# A nanobody against abasic site processing protein

The starting design was a 115-residue nanobody (VHH) modeled against abasic site processing protein.

Target sequence: MCYHVGSPSKSELKNKLPKKKIYYPNENEIFHISGFTRPYLPVTLNKDSDSVIEARWKLIPGWVKNETEAGKYANTLNAEAESIFEKASYKNYILNNRGLLYVTGFYEPHKVVGKKESENYFIYAPKREIISLGILYSYFTDQETGETYPTFSVITTAANELLEEVHNEKKRMPLVIPEDSRDAWLFAQGKDEIKQLMIPYPMELNAHQVYRVTGDRTGNTNRPDIQKPWSGQTSLF

Starting design: QVQLQESGGGLVQAGGSLRLSCAASGSLVGVIAMTWYRQAPGKQREWVATMIPDGGTTYASSVEGRFTLSRDNAKNTVYLQMNSLKPEDTAVYYCNLKQRPSKYWGQGTQVTVSS

Predicted structure:
């Protein structure tokens, strides 16, 4: 399950998405952030396809009255492609409310035989190109303030060959949308077209082991060096 | 560059009805909410009701069951049908539109409910 990402800065979004108007305000790259903190992250929504805006991770269905009630429901950080058309939290949104989440990469655990703690891997595109993750979204209104904001789930698929080895226990990956398929994803009409796009990513990704981003005992994982290769070995010299 | 025009306010007896209109003009791509707020004399502005792009509506508990939002997409207009009005509903009603981070406000329309 995808719960951990790196997020591009506003300037990186402007550079990599020159035809989009960037309303996402964060001037700084986020090297690691957990979906469990319910962050605002840069997205394009199909209903505003020329823009990059903020949306909040963890989809809150429109019938939920407030965030306290939302906390009582199942975790909606991810939506499995195999059941997305049937699940109550997702079935009313997948047909008309699709988007893209822009990330610099994502983190997945790797289970090591005979060890309790998983290793962590950072997965990224060749040349560090921005990755677009397929999302679905809902609009949530806070009934105390009247504030409305989009909320989203990252869609997941079965792992491709690389992620079968990296995410070896669950064998899942986020839905990665190739650059040339972004418009097809945003504007697909009907269940069949959408399903054809919800496949394991068929193109190249790179991965390497990094220092732990889960079970955070150090307090701060949002550091430039958190994405650097790490082997777990200690050098005597 | 969004402009909002409210209309439909006025004086009405308790138990009566009014329909407020909020007409939007300008560049409307990326609008995620049209919201009614109200402010009575000496009170803080309070949320009344919101419509989202999918047509979903939400209401403050004080008005739920009495007020109904609707829209006319051809006119870019959202309506607030206010039934079973009470003196406590007396306020200036403001239309608000959220477009990405920007918010736009109308001038407000007075609703007065006499006992």
């Amino acid at each position: 399950m995808c719960y951990h990402v790196g997020s591009p800065s506003k300037s990186e979004l402007k550079n990599k998405l020159p035809k989009k108007k960037i309303y996402y305000p964060n001037e700084n790259e986020i090297f690691h952030i957990s979906g469990f903190t319910r962050p605002y992250l840069p997205v394009t929504l199909n209903k505003d396809s020329d823009s990059v805006i903020e949306a909040r991770w963890k989809l809150i269905p429109g019938w939920v009255k407030n965030e306290t009630e939302a906390g009582k429901y199942a975790n909606t950080l991810n939506a499995e492609a195999e059941s997305i058309f049937e699940k109550a939290s997702y079935k009313n949104y997948i047909l008309n409310n699709r988007g893209l989440l822009y990330v610099t990469g994502f983190y997945e655990p790797h289970k090591v035989v005979g060890k309790k703690e998983s290793e962590n891997y950072f997965i990224y595109a060749p040349k560090r190109e921005i990755i677009s993750l397929g999302i679905l979204y809902s609009y949530f209104t806070d009934q105390e303030t009247g504030e409305t904001y989009p909320t989203f789930s990252v869609i997941t698929t079965a792992a491709n060959e690389l992620l079968e080895e990296v995410h070896n226990e669950k064998k899942r990956m986020p839905l990665v949308i190739p650059e040339d398929s972004r418009d097809a994803w945003l504007f697909a009409q009907g269940k069949d077209e959408i399903k054809q796009l919800m496949i394991p990513y068929p193109m190249e990704l790179n991965a390497h082991q990094v220092y732990r981003v889960t079970g955070d005992r150090t307090g701060n994982t949002n550091r430039p060096d958190i994405q650097k290769p790490w082997s777990g070995q200690t050098s005597l010299f | 560059q969004v402009q909002l025009q409210e209309s439909g306010g006025g004086l009405v007896q308790a138990g009566g009805s009014l329909r407020l209109s909020c007409a939007a003009s300008g560049s409307l791509v990326g609008v995620i909410a049209m919201t009614w707020y109200r402010q009575a004399p000496g009170k803080q502005r309070e949320w009344v009701a919101t419509m989202i792009p999918d047509g979903g509506t939400t209401y403050a508990s004080s008005v739920e069951g009495r007020f109904t939002l609707s829209r006319d997409n051809a006119k870019n207009t959202v309506y607030l049908q206010m039934n079973s009005l009470k003196p406590e509903d007396t306020a200036v009603y403001y239309c608000n539109l959220k477009q990405r981070p920007s918010k736009y406000w109308g001038q407000g329309t007075q609703v007065t409910v006499s006992s």

All structures and effects on binding described here were computed, and none has been tested by experiment. Residues are numbered sequentially along each chain, not by an antibody scheme.

The nanobody sat mainly on the target's strands and loop from Tyr139 to Thr148. Its Ile32 (CDR1), Ile52 and Pro53 (CDR2) gathered around target Tyr139, while framework Trp47 and Tyr37 met the loop. In CDR3, Lys98 and Lys103 formed salt bridges with target Glu147, and Arg100 reached a second patch around target Tyr23 and Asp48.

Each step was compared with the reference, meaning the best design up to that point.

## Glutamine in place of Gly30

Gly30, in CDR1, only grazed target Asp48. In a word, the prediction for glutamine here was: worse. The edit was dropped.

Gln30 lay against target Tyr23 and Ile53 and hydrogen-bonded to Asp48 and Ser51. However, binder Arg100 lost its packing with Tyr23 and its salt bridge to Asp48, so the two side chains probably competed for one patch.

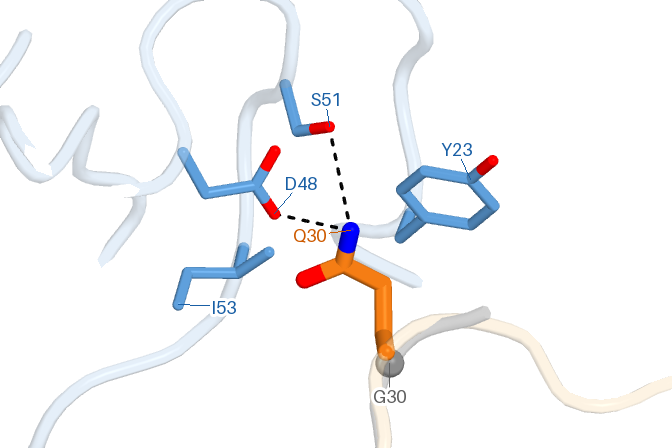
Glutamine (orange) in place of Gly30 (gray, from the old binder laid onto the new pose), with target Tyr23, Asp48, Ser51 and Ile53 in blue. Only one of the repeated predictions is pictured each time, with dashes for its possible hydrogen bonds; only those that persist from model to model count as bonds in the text.

## Phenylalanine in place of Ala33

Ala33, in CDR1, rested on target Thr148. There was reason to expect that phenylalanine would make binding much weaker, and alanine stayed.

The ring reached target Tyr139, Thr148, Tyr149 and Pro150, but the nanobody shifted and its Ile32 came off Tyr139. The site apparently had no room for such bulk.

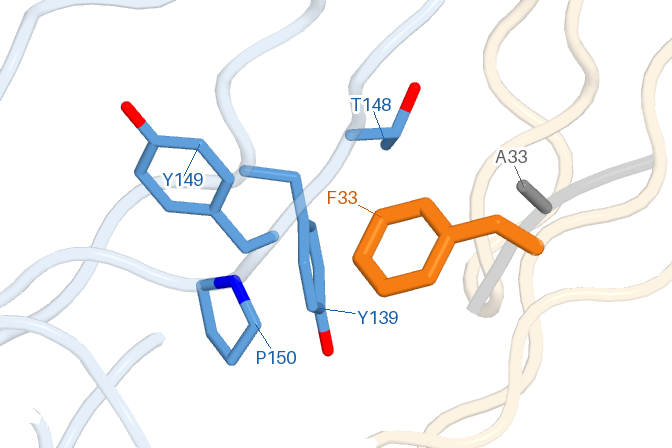
Phenylalanine in place of Ala33, with target Tyr139, Thr148, Tyr149 and Pro150.

## Asparagine in place of Thr58

Thr58, in CDR2, made faint contact with target Thr141. Modeling suggested that, with asparagine here, the binder gained affinity, and this design became the reference.

Asn58 settled against Thr141, while binder Ile32 added contacts with target Thr148 and Pro150. The benefit may have come from better seating of this whole face.

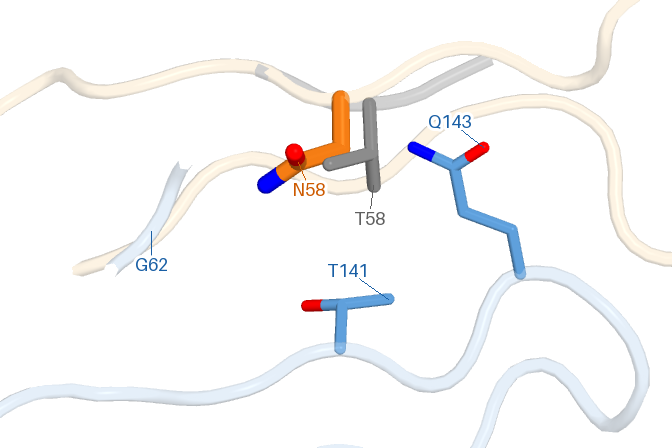
Asparagine in place of Thr58, with target Gly62, Thr141 and Gln143.

## Threonine in place of Ala33

This step put a branched side chain where alanine's methyl group met target Thr148. Summed up briefly, the predicted result was far worse. The reference stood.

Thr33 still touched Thr148, but neighboring Ile32 lost its packing against target Tyr139, Thr148 and Pro150. As with phenylalanine, extra volume seemed to pry Ile32 away, and new contacts from CDR2 did not compensate.

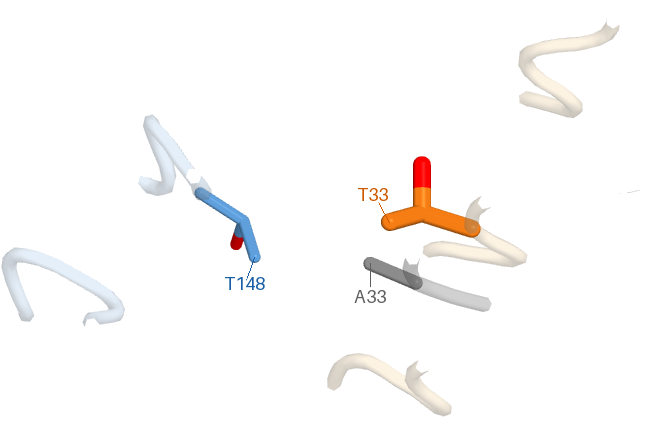
Threonine in place of Ala33, with target Thr148.

## Isoleucine in place of Val31

Val31, in CDR1, had no persistent contact with the target. Isoleucine could be expected to make binding neither stronger nor weaker, and was not adopted.

Ile31 found no lasting partner either, so its extra carbon presumably had nothing to act on.

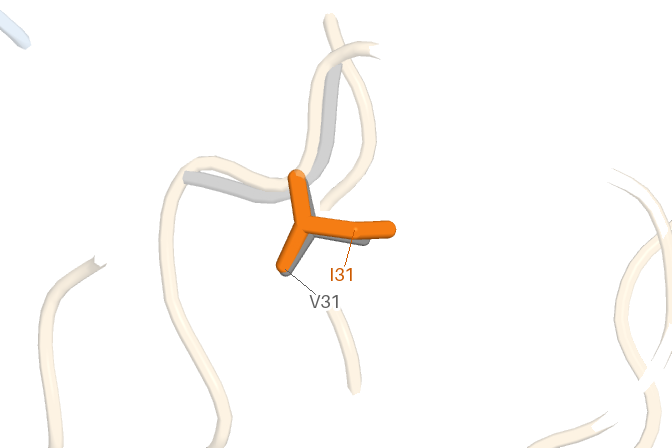
Isoleucine in place of Val31, with no target residue near enough to draw.

## Serine in place of Val29 and valine in place of Pro101

Val29 (CDR1) brushed target Asp48, and Pro101 (CDR3) lay against target Tyr23. Modeling suggested that the two edits together raised affinity, and both were carried forward.

Ser29 had no steady contact, Val101 only skimmed target Glu54, and binder Ile32 let go of target Pro150. These contacts did not explain the gain, and neither edit could be credited alone.

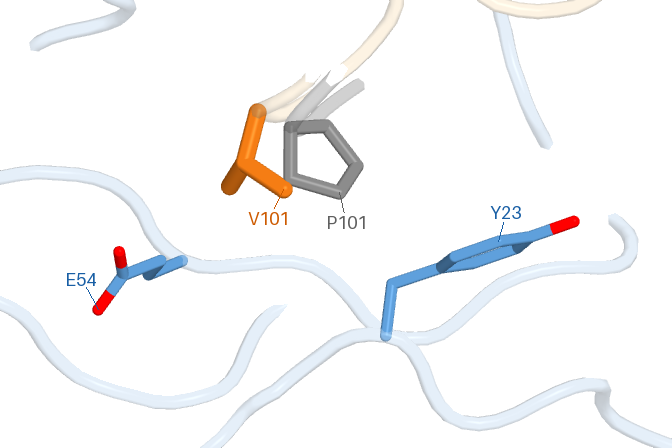
Valine in place of Pro101, with target Tyr23 and Glu54.

## Isoleucine in place of Arg100

Arg100, in CDR3, hydrogen-bonded to target Tyr23 and Ser51, leaned on Tyr23 and Ile53, and formed a salt bridge with Asp48. The short verdict on isoleucine was far worse predicted binding, and it was discarded.

The model could not place this nanobody reliably, leaving no contacts to interpret. Possibly a rigid, branched hydrophobic residue suited neither the loop's shape nor the partly polar patch.

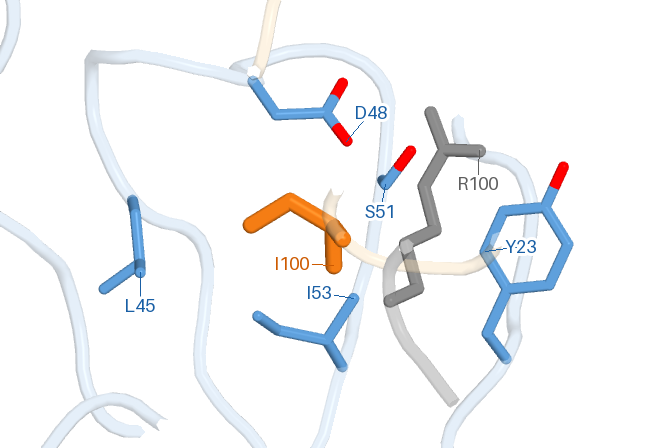
Isoleucine in place of Arg100, with target Tyr23, Leu45, Asp48, Ser51 and Ile53.

## Threonine in place of Ile52

Ile52, in CDR2, sat against target Tyr139. There was reason to expect much the same binding with threonine, so the reference was unchanged.

Thr52 kept that contact, binder Asp54 joined it on the ring, and binder Ile32 regained target Pro150. A smaller branched side chain appeared sufficient here.

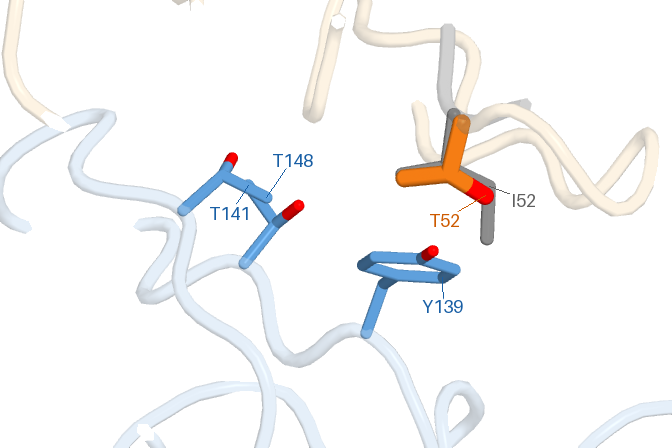
Threonine in place of Ile52, with target Tyr139, Thr141 and Thr148.

## Glutamate in place of both Asn58 and Arg100

In the reference, Asn58 lightly touched target Gly62, Thr141 and Gln143, while Arg100 held its network around target Tyr23 and Asp48. Modeling suggested that, with two glutamates, the binder lost a great deal of affinity. Neither was kept.

Glu58 hydrogen-bonded to Gln143. Glu100 still lay against target Tyr23 and Ile53, but brought a negative charge close to Asp48. Repulsion was a plausible cause, although this step did not separate the edits.

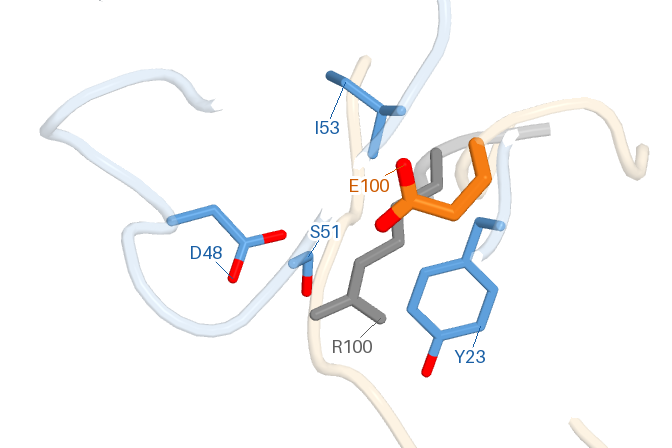
Glutamate in place of Arg100, with target Tyr23, Asp48, Ser51 and Ile53.

## Glycine in place of Arg100

This edit removed the side chain that engaged target Tyr23, Asp48, Ser51 and Ile53. In a word, the prediction was: better. The design became the reference.

Gly100 hardly reached Tyr23, but CDR1 now engaged that area. Ser29 formed hydrogen bonds with Tyr23, including a backbone bond, and Ser27 bonded to target Lys21. Binder Tyr37 lost a bond to the backbone of target Gly146.

Glycine probably provided space or flexibility that let CDR1 close in, which isoleucine and glutamate would not have offered. Arginine's many contacts had not made it indispensable.

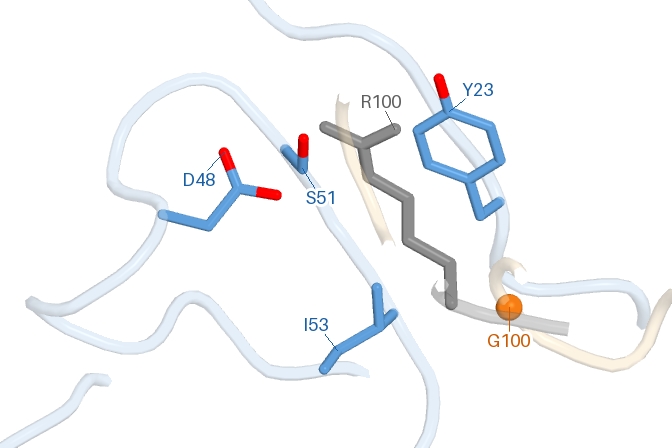
Glycine in place of Arg100, with target Tyr23, Asp48, Ser51 and Ile53.

## Isoleucine in place of Val31, alongside Gly100

Binder Val31 now lay at the fringe of target Asp48. Isoleucine was expected to leave binding about the same, and valine remained.

Ile31 made the same marginal contact, suggesting that this side chain still lay outside the working interface.

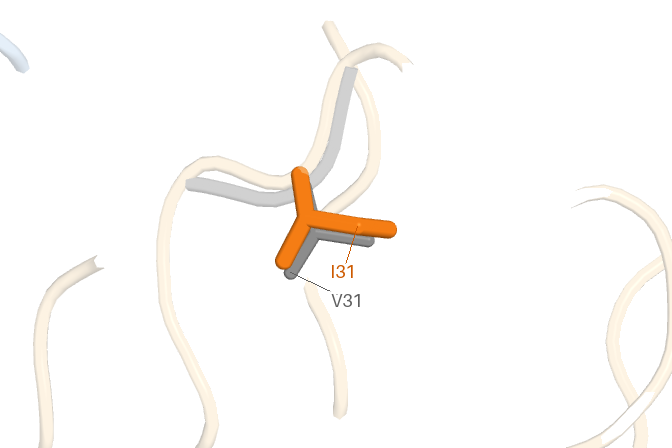
Isoleucine in place of Val31, with no target residue close enough to show.

## Valine in place of Met34

Met34, in CDR1, had no regular partner on the target. Modeling suggested that the binder retained its affinity with valine, and the reference stood.

Val34 had no partner either. This position usually faces a nanobody's core, which may explain why the interface was indifferent.

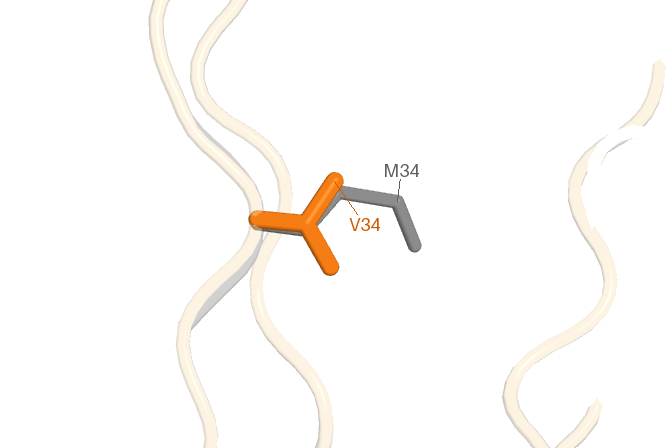
Valine in place of Met34, with no target residue near enough to draw.

## Aspartate in place of Thr50

Thr50, in CDR2, was in loose contact with target Thr141, Gly146 and Thr148. One word covered the predicted effect of aspartate: worse. Threonine stayed.

Asp50 pressed against Thr141 and hydrogen-bonded to both target threonines. Meanwhile, binder Ile32 left target Ile53, and binder Tyr37 lost its bond to the backbone of target Thr145. Those losses, and the cost of partly burying a charge, likely outweighed the new bonds.

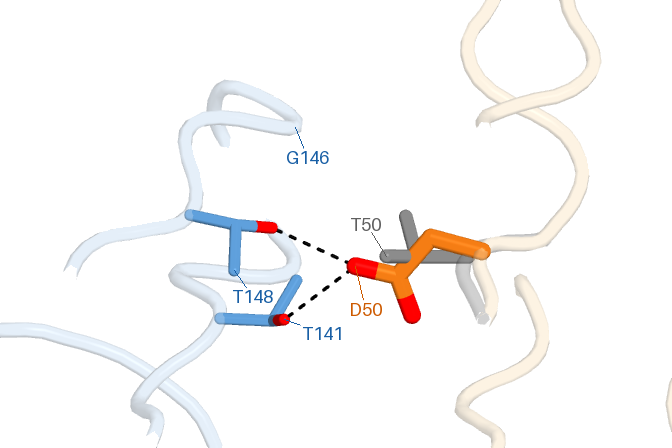
Aspartate in place of Thr50, with target Thr141, Gly146 and Thr148.

## Lysine in place of Ser27

Ser27, in CDR1, hydrogen-bonded to target Lys21. There was reason to expect neither stronger nor weaker binding with lysine, and it was not carried forward.

Lys27 made no stable contact. The lost bond was probably worth little, as is common where water can substitute.

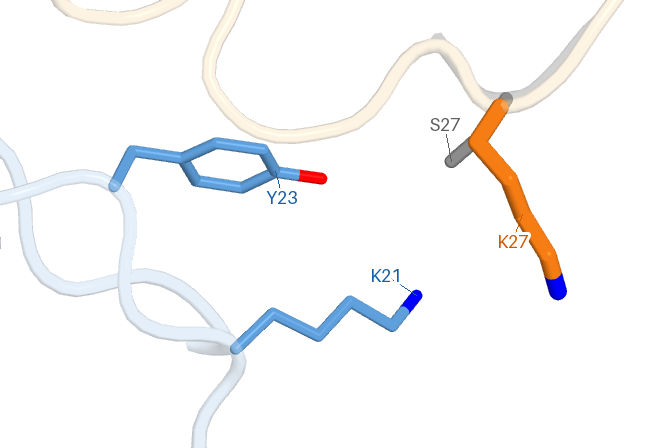
Lysine in place of Ser27, with target Lys21 and Tyr23.

## Arginine in place of Pro53

Pro53, in CDR2, rested against target Tyr139. Modeling suggested that affinity stayed about level with arginine, so proline was retained.

Arg53 formed a salt bridge with target Asp48 and a hydrogen bond to the backbone of target Lys47. It no longer packed against Tyr139, though binder Asp54 now did, and binder Ile32 lost target Ile53. Gains and losses seemed to cancel.

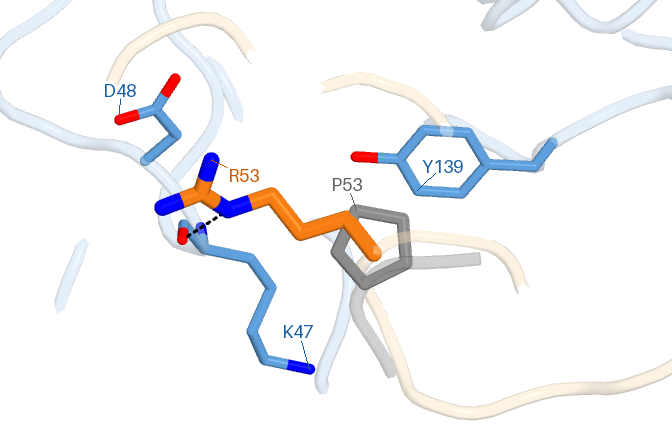
Arginine in place of Pro53, with target Lys47, Asp48 and Tyr139.

## The resulting design

The best design carried serine in place of Val29, asparagine in place of Thr58, glycine in place of Arg100 and valine in place of Pro101. It was predicted to bind far better than the starting design, with a confidently modeled interface.

Final design: QVQLQESGGGLVQAGGSLRLSCAASGSLSGVIAMTWYRQAPGKQREWVATMIPDGGTNYASSVEGRFTLSRDNAKNTVYLQMNSLKPEDTAVYYCNLKQGVSKYWGQGTQVTVSS

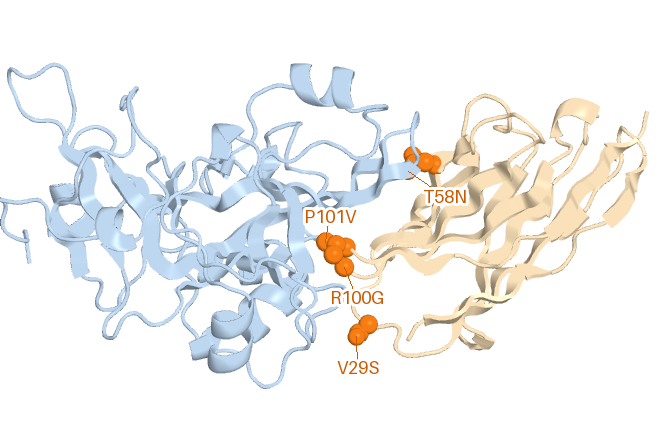
The whole final complex, with the target pale blue, the binder pale orange and the side chains that differ from the start as orange spheres.

## What this target wants from a binder

The predictions favored close packing along the target's stretch from Tyr139 to Pro150. Binder Ile32, Ile52 and Pro53 supplied nonpolar contact with Tyr139, aromatic Trp47 covered the loop, and Tyr37 bonded to its backbone. Binder Lys98 and Lys103 matched the negative charge of target Glu147. Among these, only positions 52 and 53 were edited, and both tolerated a change; the other roles were read from the models alone.

Around target Tyr23, the predictions favored glycine at binder position 100, with polar Ser29 and Gln99 providing hydrogen bonds and Val101 resting on target Pro25 and Glu54. Elsewhere on the binder, they favored glycine at 30, small alanine at 33, neutral threonine at 50 and asparagine at 58. The edits tried at 27, 31 and 34 mattered little.

They argued against enlarging Ala33, and against glutamine at 30, aspartate at 50, isoleucine at 100 and probably a negative charge beside target Asp48. Extra contacts at an edited residue were a poor guide when they came at the expense of contacts elsewhere.